The surface this binder covers is a patch of helices and loops on a cysteine methyltransferase from Galactobacter. It presents several arginines, a tryptophan and a stretch running proline, proline, threonine, leucine. The binder is a nanobody, numbered sequentially along its chain.

Target sequence, possibly one domain of the protein: MPAFPDPESIDEAVYRVLEAVPAGRVTSYGAVAELLGLSTPRRPAAAMRRAPDGLPWWRLIRADGTLPPTLLARAREHREREGTPHGTLGAQPSARWEPTPEEVDAILARLDELREPSA

Starting nanobody: QVQLQESGGGLVQAGGSLRLSCAASGSTSGIFLMGWYRQAPGKEREFVATIWPAGMALYADSVKGRFTISRDNAKNTVYLQMNSLKPEDTAVYYCAVDDLDDDDADSYYLYWGQGTQVTVSS

Every structure and binding outcome here is a computed prediction, not a measurement. Each mutant is built on, and compared with, the working design, the best so far. Numbered residues are the nanobody's unless marked as the target's.

Ala54 in CDR2 forms a backbone hydrogen bond with target Arg49, and Asp98 in CDR3 hydrogen-bonds to target Thr70. What happens with A54V and D98R?

Result: The mutant ranks worse, cannot be placed reliably and is dropped. Either larger side chain may crowd its site.

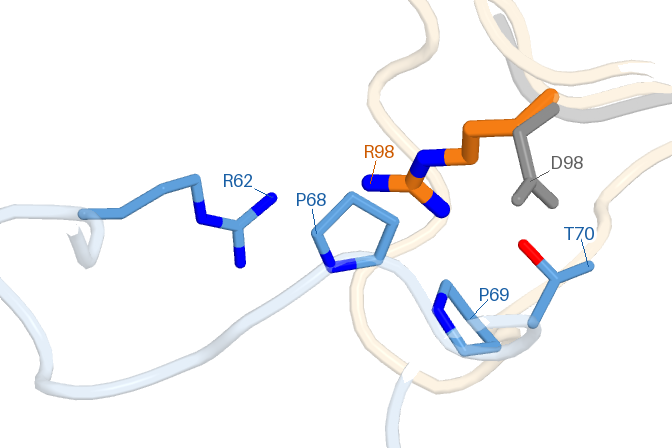
D98R overlaid on the earlier pose near target Arg62, Pro68, Pro69 and Thr70, with the old side chain gray, the new orange and target residues blue. Here and below, any dashes link polar atoms that lie close in one sampled model; the discussion ignores those that don't recur across predictions.

In CDR3, Ala96 has no stable contact, while the backbone of residue Asp106 bonds to target Arg62. How do A96N and D106Q fare?

Result: Predicted affinity increases, and this becomes the working design. Gln106 keeps the backbone bond, Asn96 grazes target Thr70, and Phe32 gains contact with target Pro68. Closer packing may explain the gain.

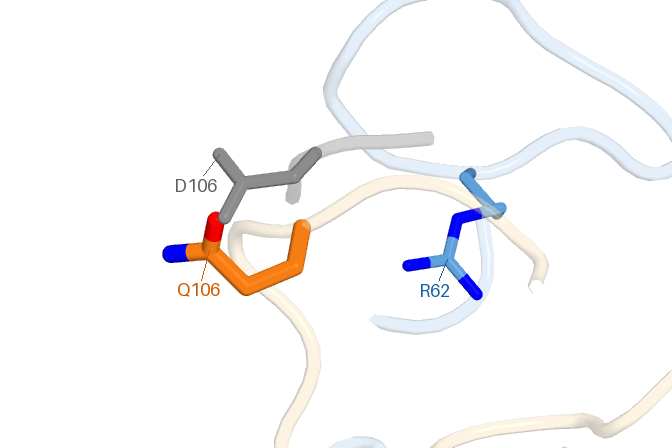
D106Q beside target Arg62.

Ile31 in CDR1 bonds through its backbone to target Arg49, and Asp103 in CDR3 forms a salt bridge with target Arg42. What do I31Y and D103Y do?

Result: The mutant scores far below the working design and is discarded. Its placement is uncertain, perhaps because of the lost charge pair or the two bulky rings.

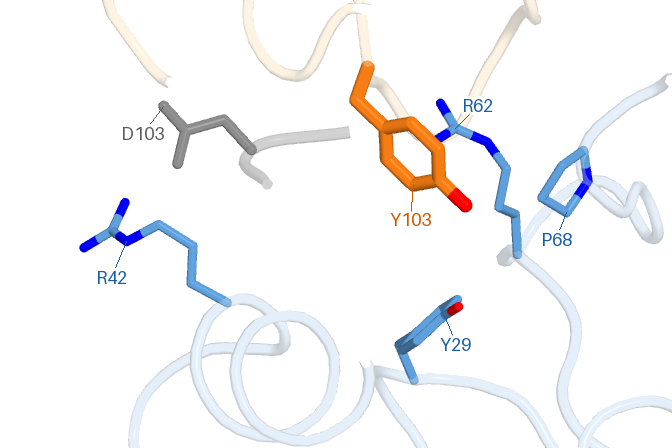
D103Y overlaid on the earlier pose near target Tyr29, Arg42, Arg62 and Pro68.

Ile31 still bonds to target Arg49, and Asp98 to both side chain and backbone of target Thr70. What about I31T with D98S?

Result: This pair ranks worse and is not kept. Thr31 preserves the backbone bond, but Ser98 only brushes target Thr70, probably being too short to bond there.

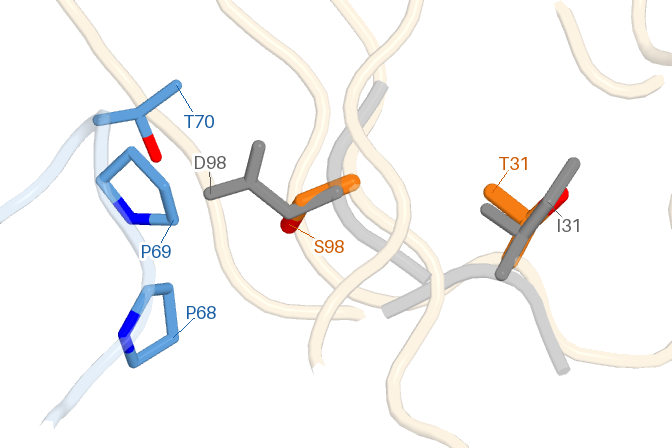
D98S, from the mutant with I31T, near target Pro68, Pro69 and Thr70.

Leu33 in CDR1 rests on target Pro68 and Leu71. In CDR3, Leu100 skims target Tyr29, Ala45 and Arg62, and Ser107 has no lasting contact. What follows from L33G, L100V and S107G?

Result: Predicted affinity decreases sharply, no dependable pose emerges, and the edits are dropped. Losing Leu33's hydrophobic packing is a plausible cause, though glycines can also loosen loops.

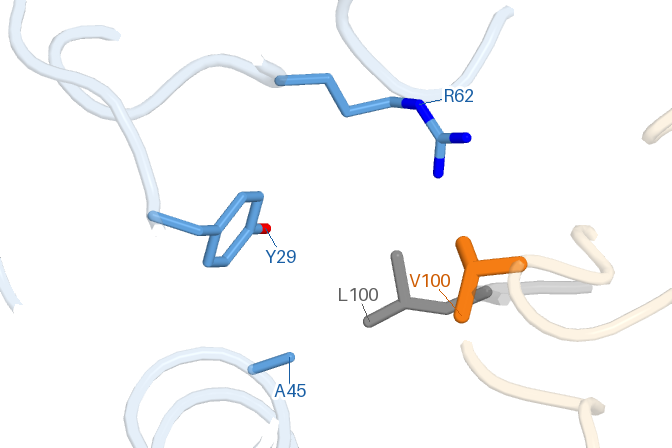
L100V overlaid on the earlier pose near target Tyr29, Ala45 and Arg62.

Gly30 in CDR1 grazes target Arg49, Leu58 in CDR2 lies against target Trp57 and Arg74, and Asp98 holds target Thr70. How do G30W, L58I and D98N compare?

Result: The mutant scores above the working design and replaces it. Trp30 finds no steady partner, Ile58 keeps the old packing, and Asn98 bonds to target Thr70. Framework Tyr37 gains a bond to that threonine's backbone, Thr50 reaches target Leu71 and Met56 reaches target Pro52, while Phe32 leaves target Pro68. A neutral amide may suit this uncharged stretch, but the credit cannot be divided.

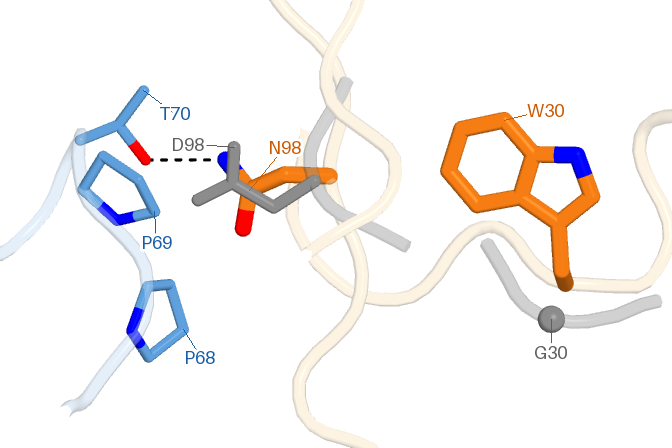
D98N, from a mutant also carrying G30W, near target Pro68, Pro69 and Thr70.

In CDR3, Asp101 bonds through its backbone to target Arg62, which Ser107 lightly touches. What is the effect of D101E and S107A?

Result: This mutant ranks far better and is carried forward. Both positions keep their contacts, while Asp103 gains a backbone bond to target Arg62. Asp104 bonds to the backbone of target Asp64, despite their like charges. The loop seems to settle more favorably.

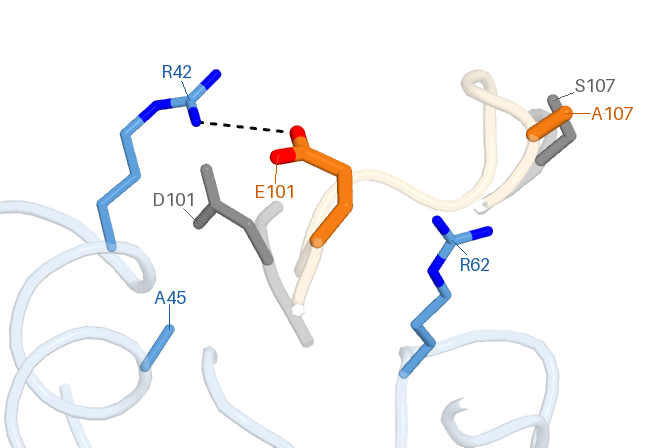
D101E, from the mutant with S107A, near target Arg42, Ala45 and Arg62.

Trp30 has no regular partner, and Asn98 bonds to and presses against target Thr70. What comes of W30D and N98D?

Result: Predicted affinity decreases greatly, so neither edit stays. Asp30 grazes target Arg49, and Asp98 merely skims target Pro68 and Pro69. CDR3 also loses contacts with target Tyr29, Ala45 and Arg62, suggesting that the loop shifts without its hold on the threonine.

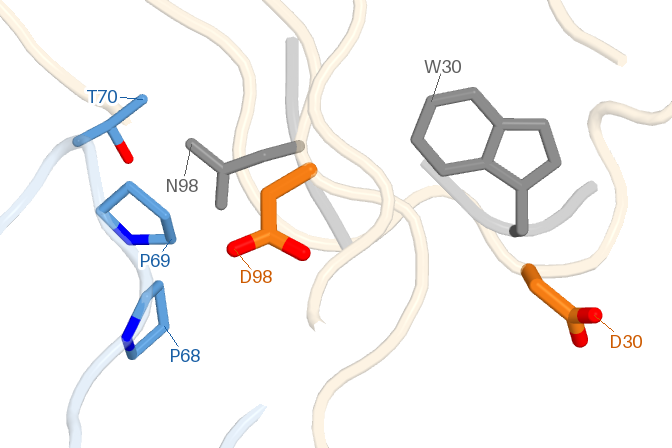
N98D, from the mutant with W30D, near target Pro68, Pro69 and Thr70.

Pro53 in CDR2 sits against target Arg49, while Ala54 bonds to its backbone and touches target Arg50. How do P53Y and A54Y fare?

Result: The mutant ranks far worse, lacks a credible pose and is set aside. A turn this close to the target probably has little room for aromatic rings.

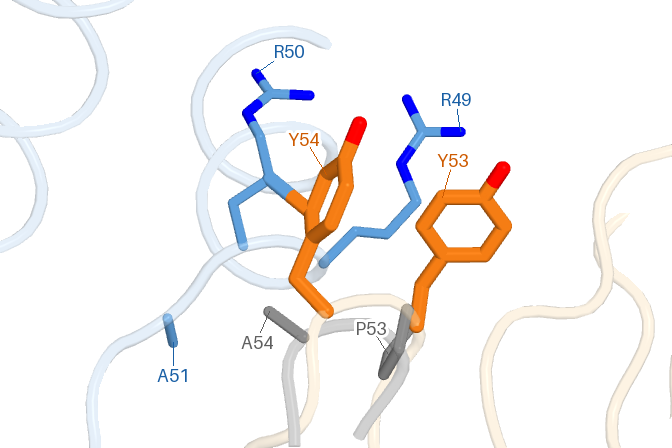
P53Y and A54Y overlaid on the earlier pose near target Arg49, Arg50 and Ala51.

With Pro53 against target Arg49 and Asn96 now against target Thr70, what do P53T and N96S bring?

Result: They score far below the working design and are dropped, with no clear binding position. Proline may be needed to shape the turn, although shortening Asn96 could also matter.

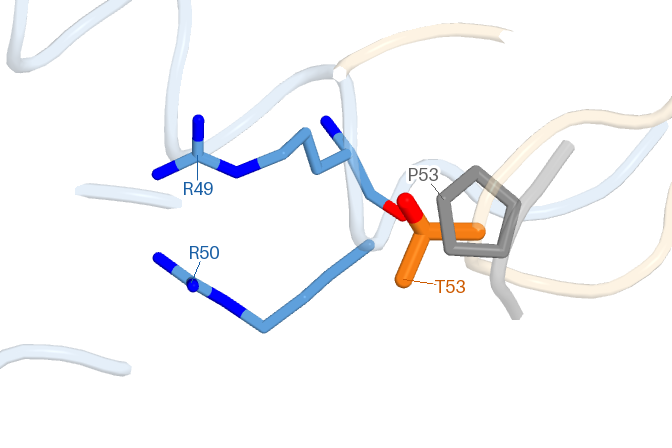
P53T overlaid on the earlier pose near target Arg49 and Arg50.

The backbone of Tyr59 in CDR2 bonds to target Arg74. In CDR3, Asp104 contacts target Arg62 and Asp64, and Leu110 covers target Pro69. What about Y59F, D104N and L110I?

Result: The mutant ranks worse and is not kept. Phe59 and Ile110 retain their contacts, but Asn104 only grazes target Pro41, and Asp103 loses its bond to target Arg62. Removing a like charge may not repay the displaced loop.

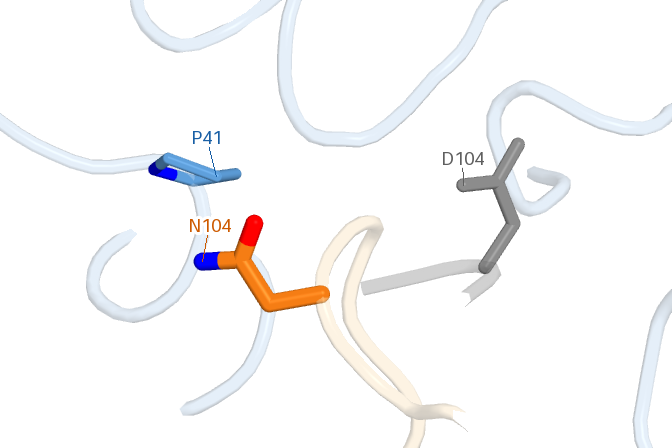
D104N near target Pro41, with the previous binder overlaid on the new pose.

Met56 in CDR2 lies against target Pro52, Asp53 and Trp57. In CDR3, Glu101 bonds to target Arg62, and Asp102 contacts target Tyr29, Arg42 and Ala45. What happens with M56H, E101Y and D102I?

Result: Predicted affinity decreases steeply, the pose is unresolved, and the edits are discarded. Removing two acids near target arginines may hurt, as may replacing the flexible methionine.

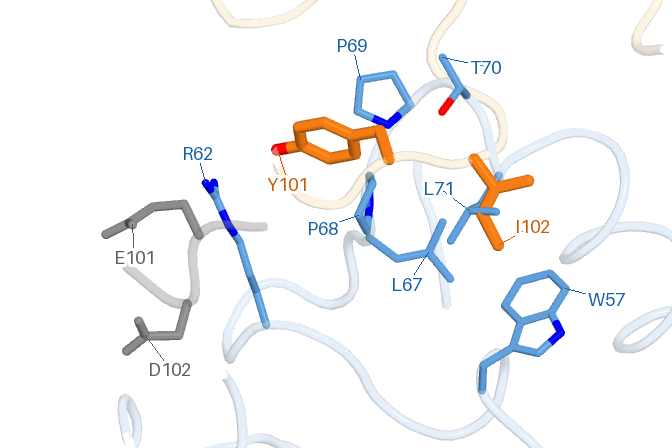
E101Y and D102I overlaid on the earlier pose, with target Trp57, Arg62 and Leu67 through Leu71.

Met56 still meets target Trp57, Asn98 holds target Thr70, and Ala107 brushes target Arg62. How do M56R, N98D and A107S compare?

Result: This combination ranks far worse and is dropped. With no trustworthy pose, the cause is unclear, though it undoes edits from two earlier gains and puts charge into a packing site.

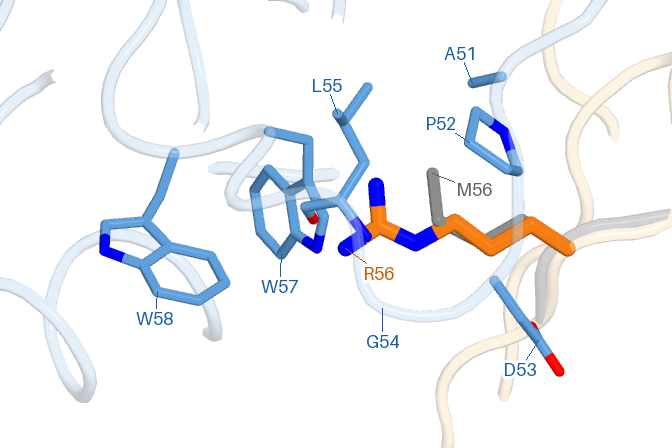
M56R overlaid on the earlier pose near target Ala51 through Leu55, Trp57 and Trp58.

Phe32 in CDR1 leans on target Met48 and Arg49. What does F32G do alone?

Result: It scores above the working design and takes its place. Gly32 scarcely meets target Arg49, and CDR3 loses contacts with target Ala45 and Asp64. However, Tyr37, Met56 and Asn98 gain packing on target Thr70, Ala51 and Pro68, respectively. Removing the ring may let the rest sit closer.

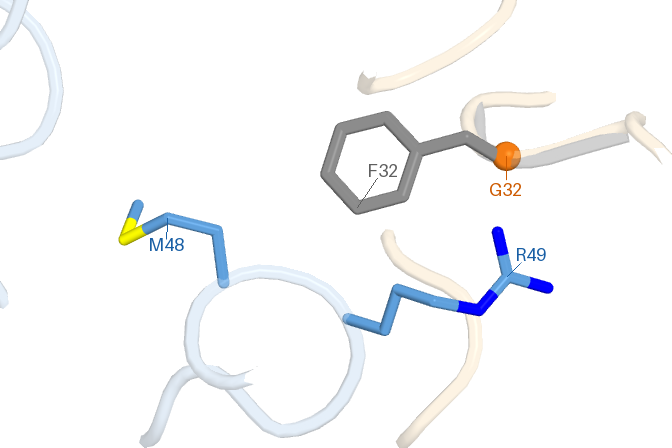
F32G beside target Met48 and Arg49.

Leu100 now rests on target Arg49, and Leu110 on target Pro69. What follows from L100M and L110F?

Result: The mutant ranks far worse and is discarded. Both keep their partners and Met100 adds target Met48, but Asn98 loses target Pro69. These modest shifts do not explain so large a drop.

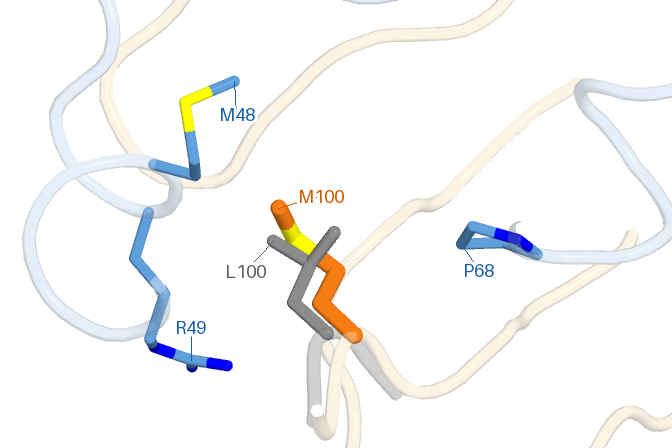
L100M near target Met48, Arg49 and Pro68.

Met56 spans target Ala51, Pro52, Asp53 and Trp57. How does M56R fare by itself?

Result: Predicted affinity decreases greatly, no convincing pose remains, and methionine stays. Despite the nearby target aspartate, this site appears to prefer nonpolar packing to charge. This edit could suffice to explain the earlier drop with M56R.

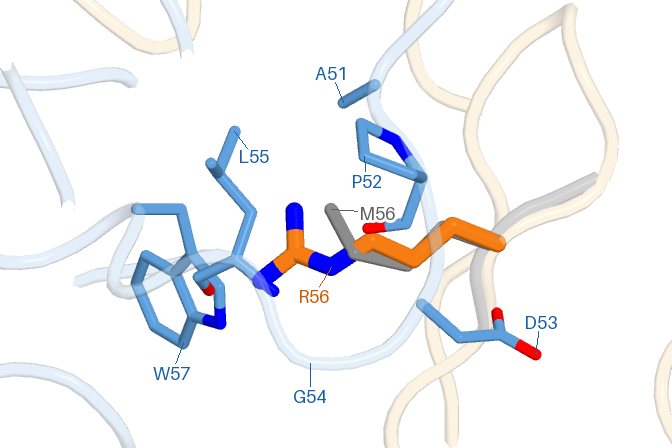
M56R overlaid on the earlier pose near target Ala51 through Leu55 and Trp57.

Thr50 in CDR2 touches target Leu71, Asn98 fits against target Pro68, Pro69 and Thr70, and Asp99 skims target Arg62 and Pro68. What about T50I, N98R and D99E?

Result: The mutant scores far below the working design, cannot be positioned with confidence and is dropped. Arg98 may be too long, though it never appears alone.

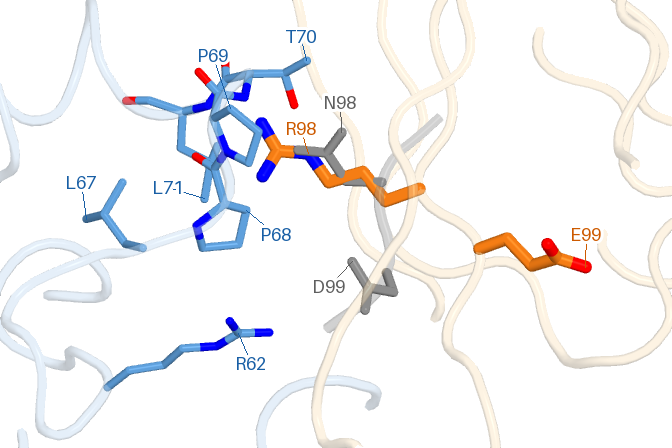
N98R and D99E overlaid on the earlier pose near target Arg62 and Leu67 through Leu71.

Tyr59 and Asp103 bond through their backbones to target Arg74 and Arg62, respectively, and Asn96 touches target Thr70. What do Y59L, N96Y and D103Q do?

Result: They rank worse and are not kept. Tyr96 holds its contact, but Leu59 loses its bond and Gln103 moves to target Tyr29 and Ala45. Glu101 switches its salt bridge from target Arg42 to Arg49, and Asn98 leaves both target prolines. The new contacts probably do not repay those lost.

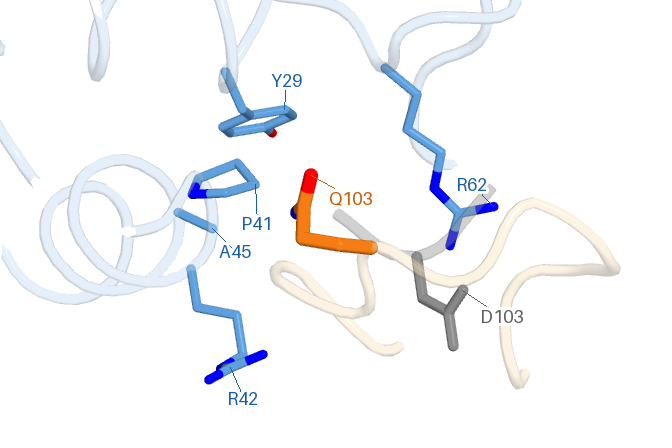
D103Q near target Tyr29, Pro41, Arg42, Ala45 and Arg62.

The best design overall carries G30W, F32G, L58I, A96N, D98N, D101E, D106Q and S107A. It ranks far better than the start, and its interface is predicted with confidence.

Final nanobody: QVQLQESGGGLVQAGGSLRLSCAASGSTSWIGLMGWYRQAPGKEREFVATIWPAGMAIYADSVKGRFTISRDNAKNTVYLQMNSLKPEDTAVYYCNVNDLEDDDAQAYYLYWGQGTQVTVSS

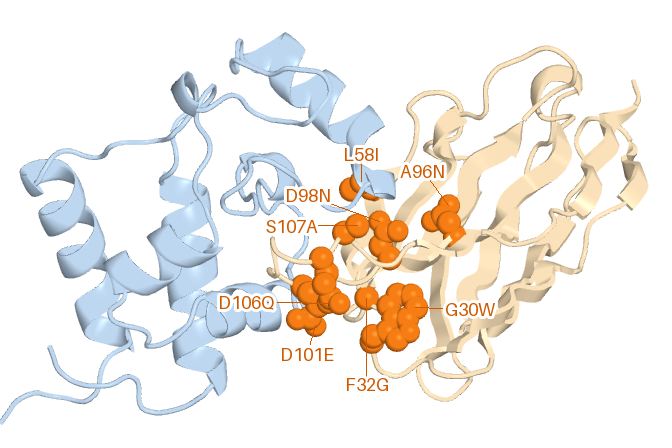
The final complex, with the target pale blue, the binder pale orange and the changed side chains as orange spheres.

Against this target, the predictions favor nonpolar packing from Leu33, Trp52, Met56 and Ile58 across target Trp57, Pro68 and Leu71. They favor a compact Pro53 and Ala54 turn at target Arg49, and hydrogen bonds from Asn98 and Tyr37 to target Thr70. The acidic CDR3 stretch from Glu101 to Asp104 suits target Arg42 and Arg62, through a salt bridge and backbone bonds, while Asp61 pairs with target Arg74.

Edits made alone give the firmest guidance: glycine is preferred to phenylalanine at 32, and arginine is best avoided at 56. Combined edits also argue, less directly, against bulk at 53 and 54, charged or very short side chains at 98, and removing the CDR3 acids at 101 to 104.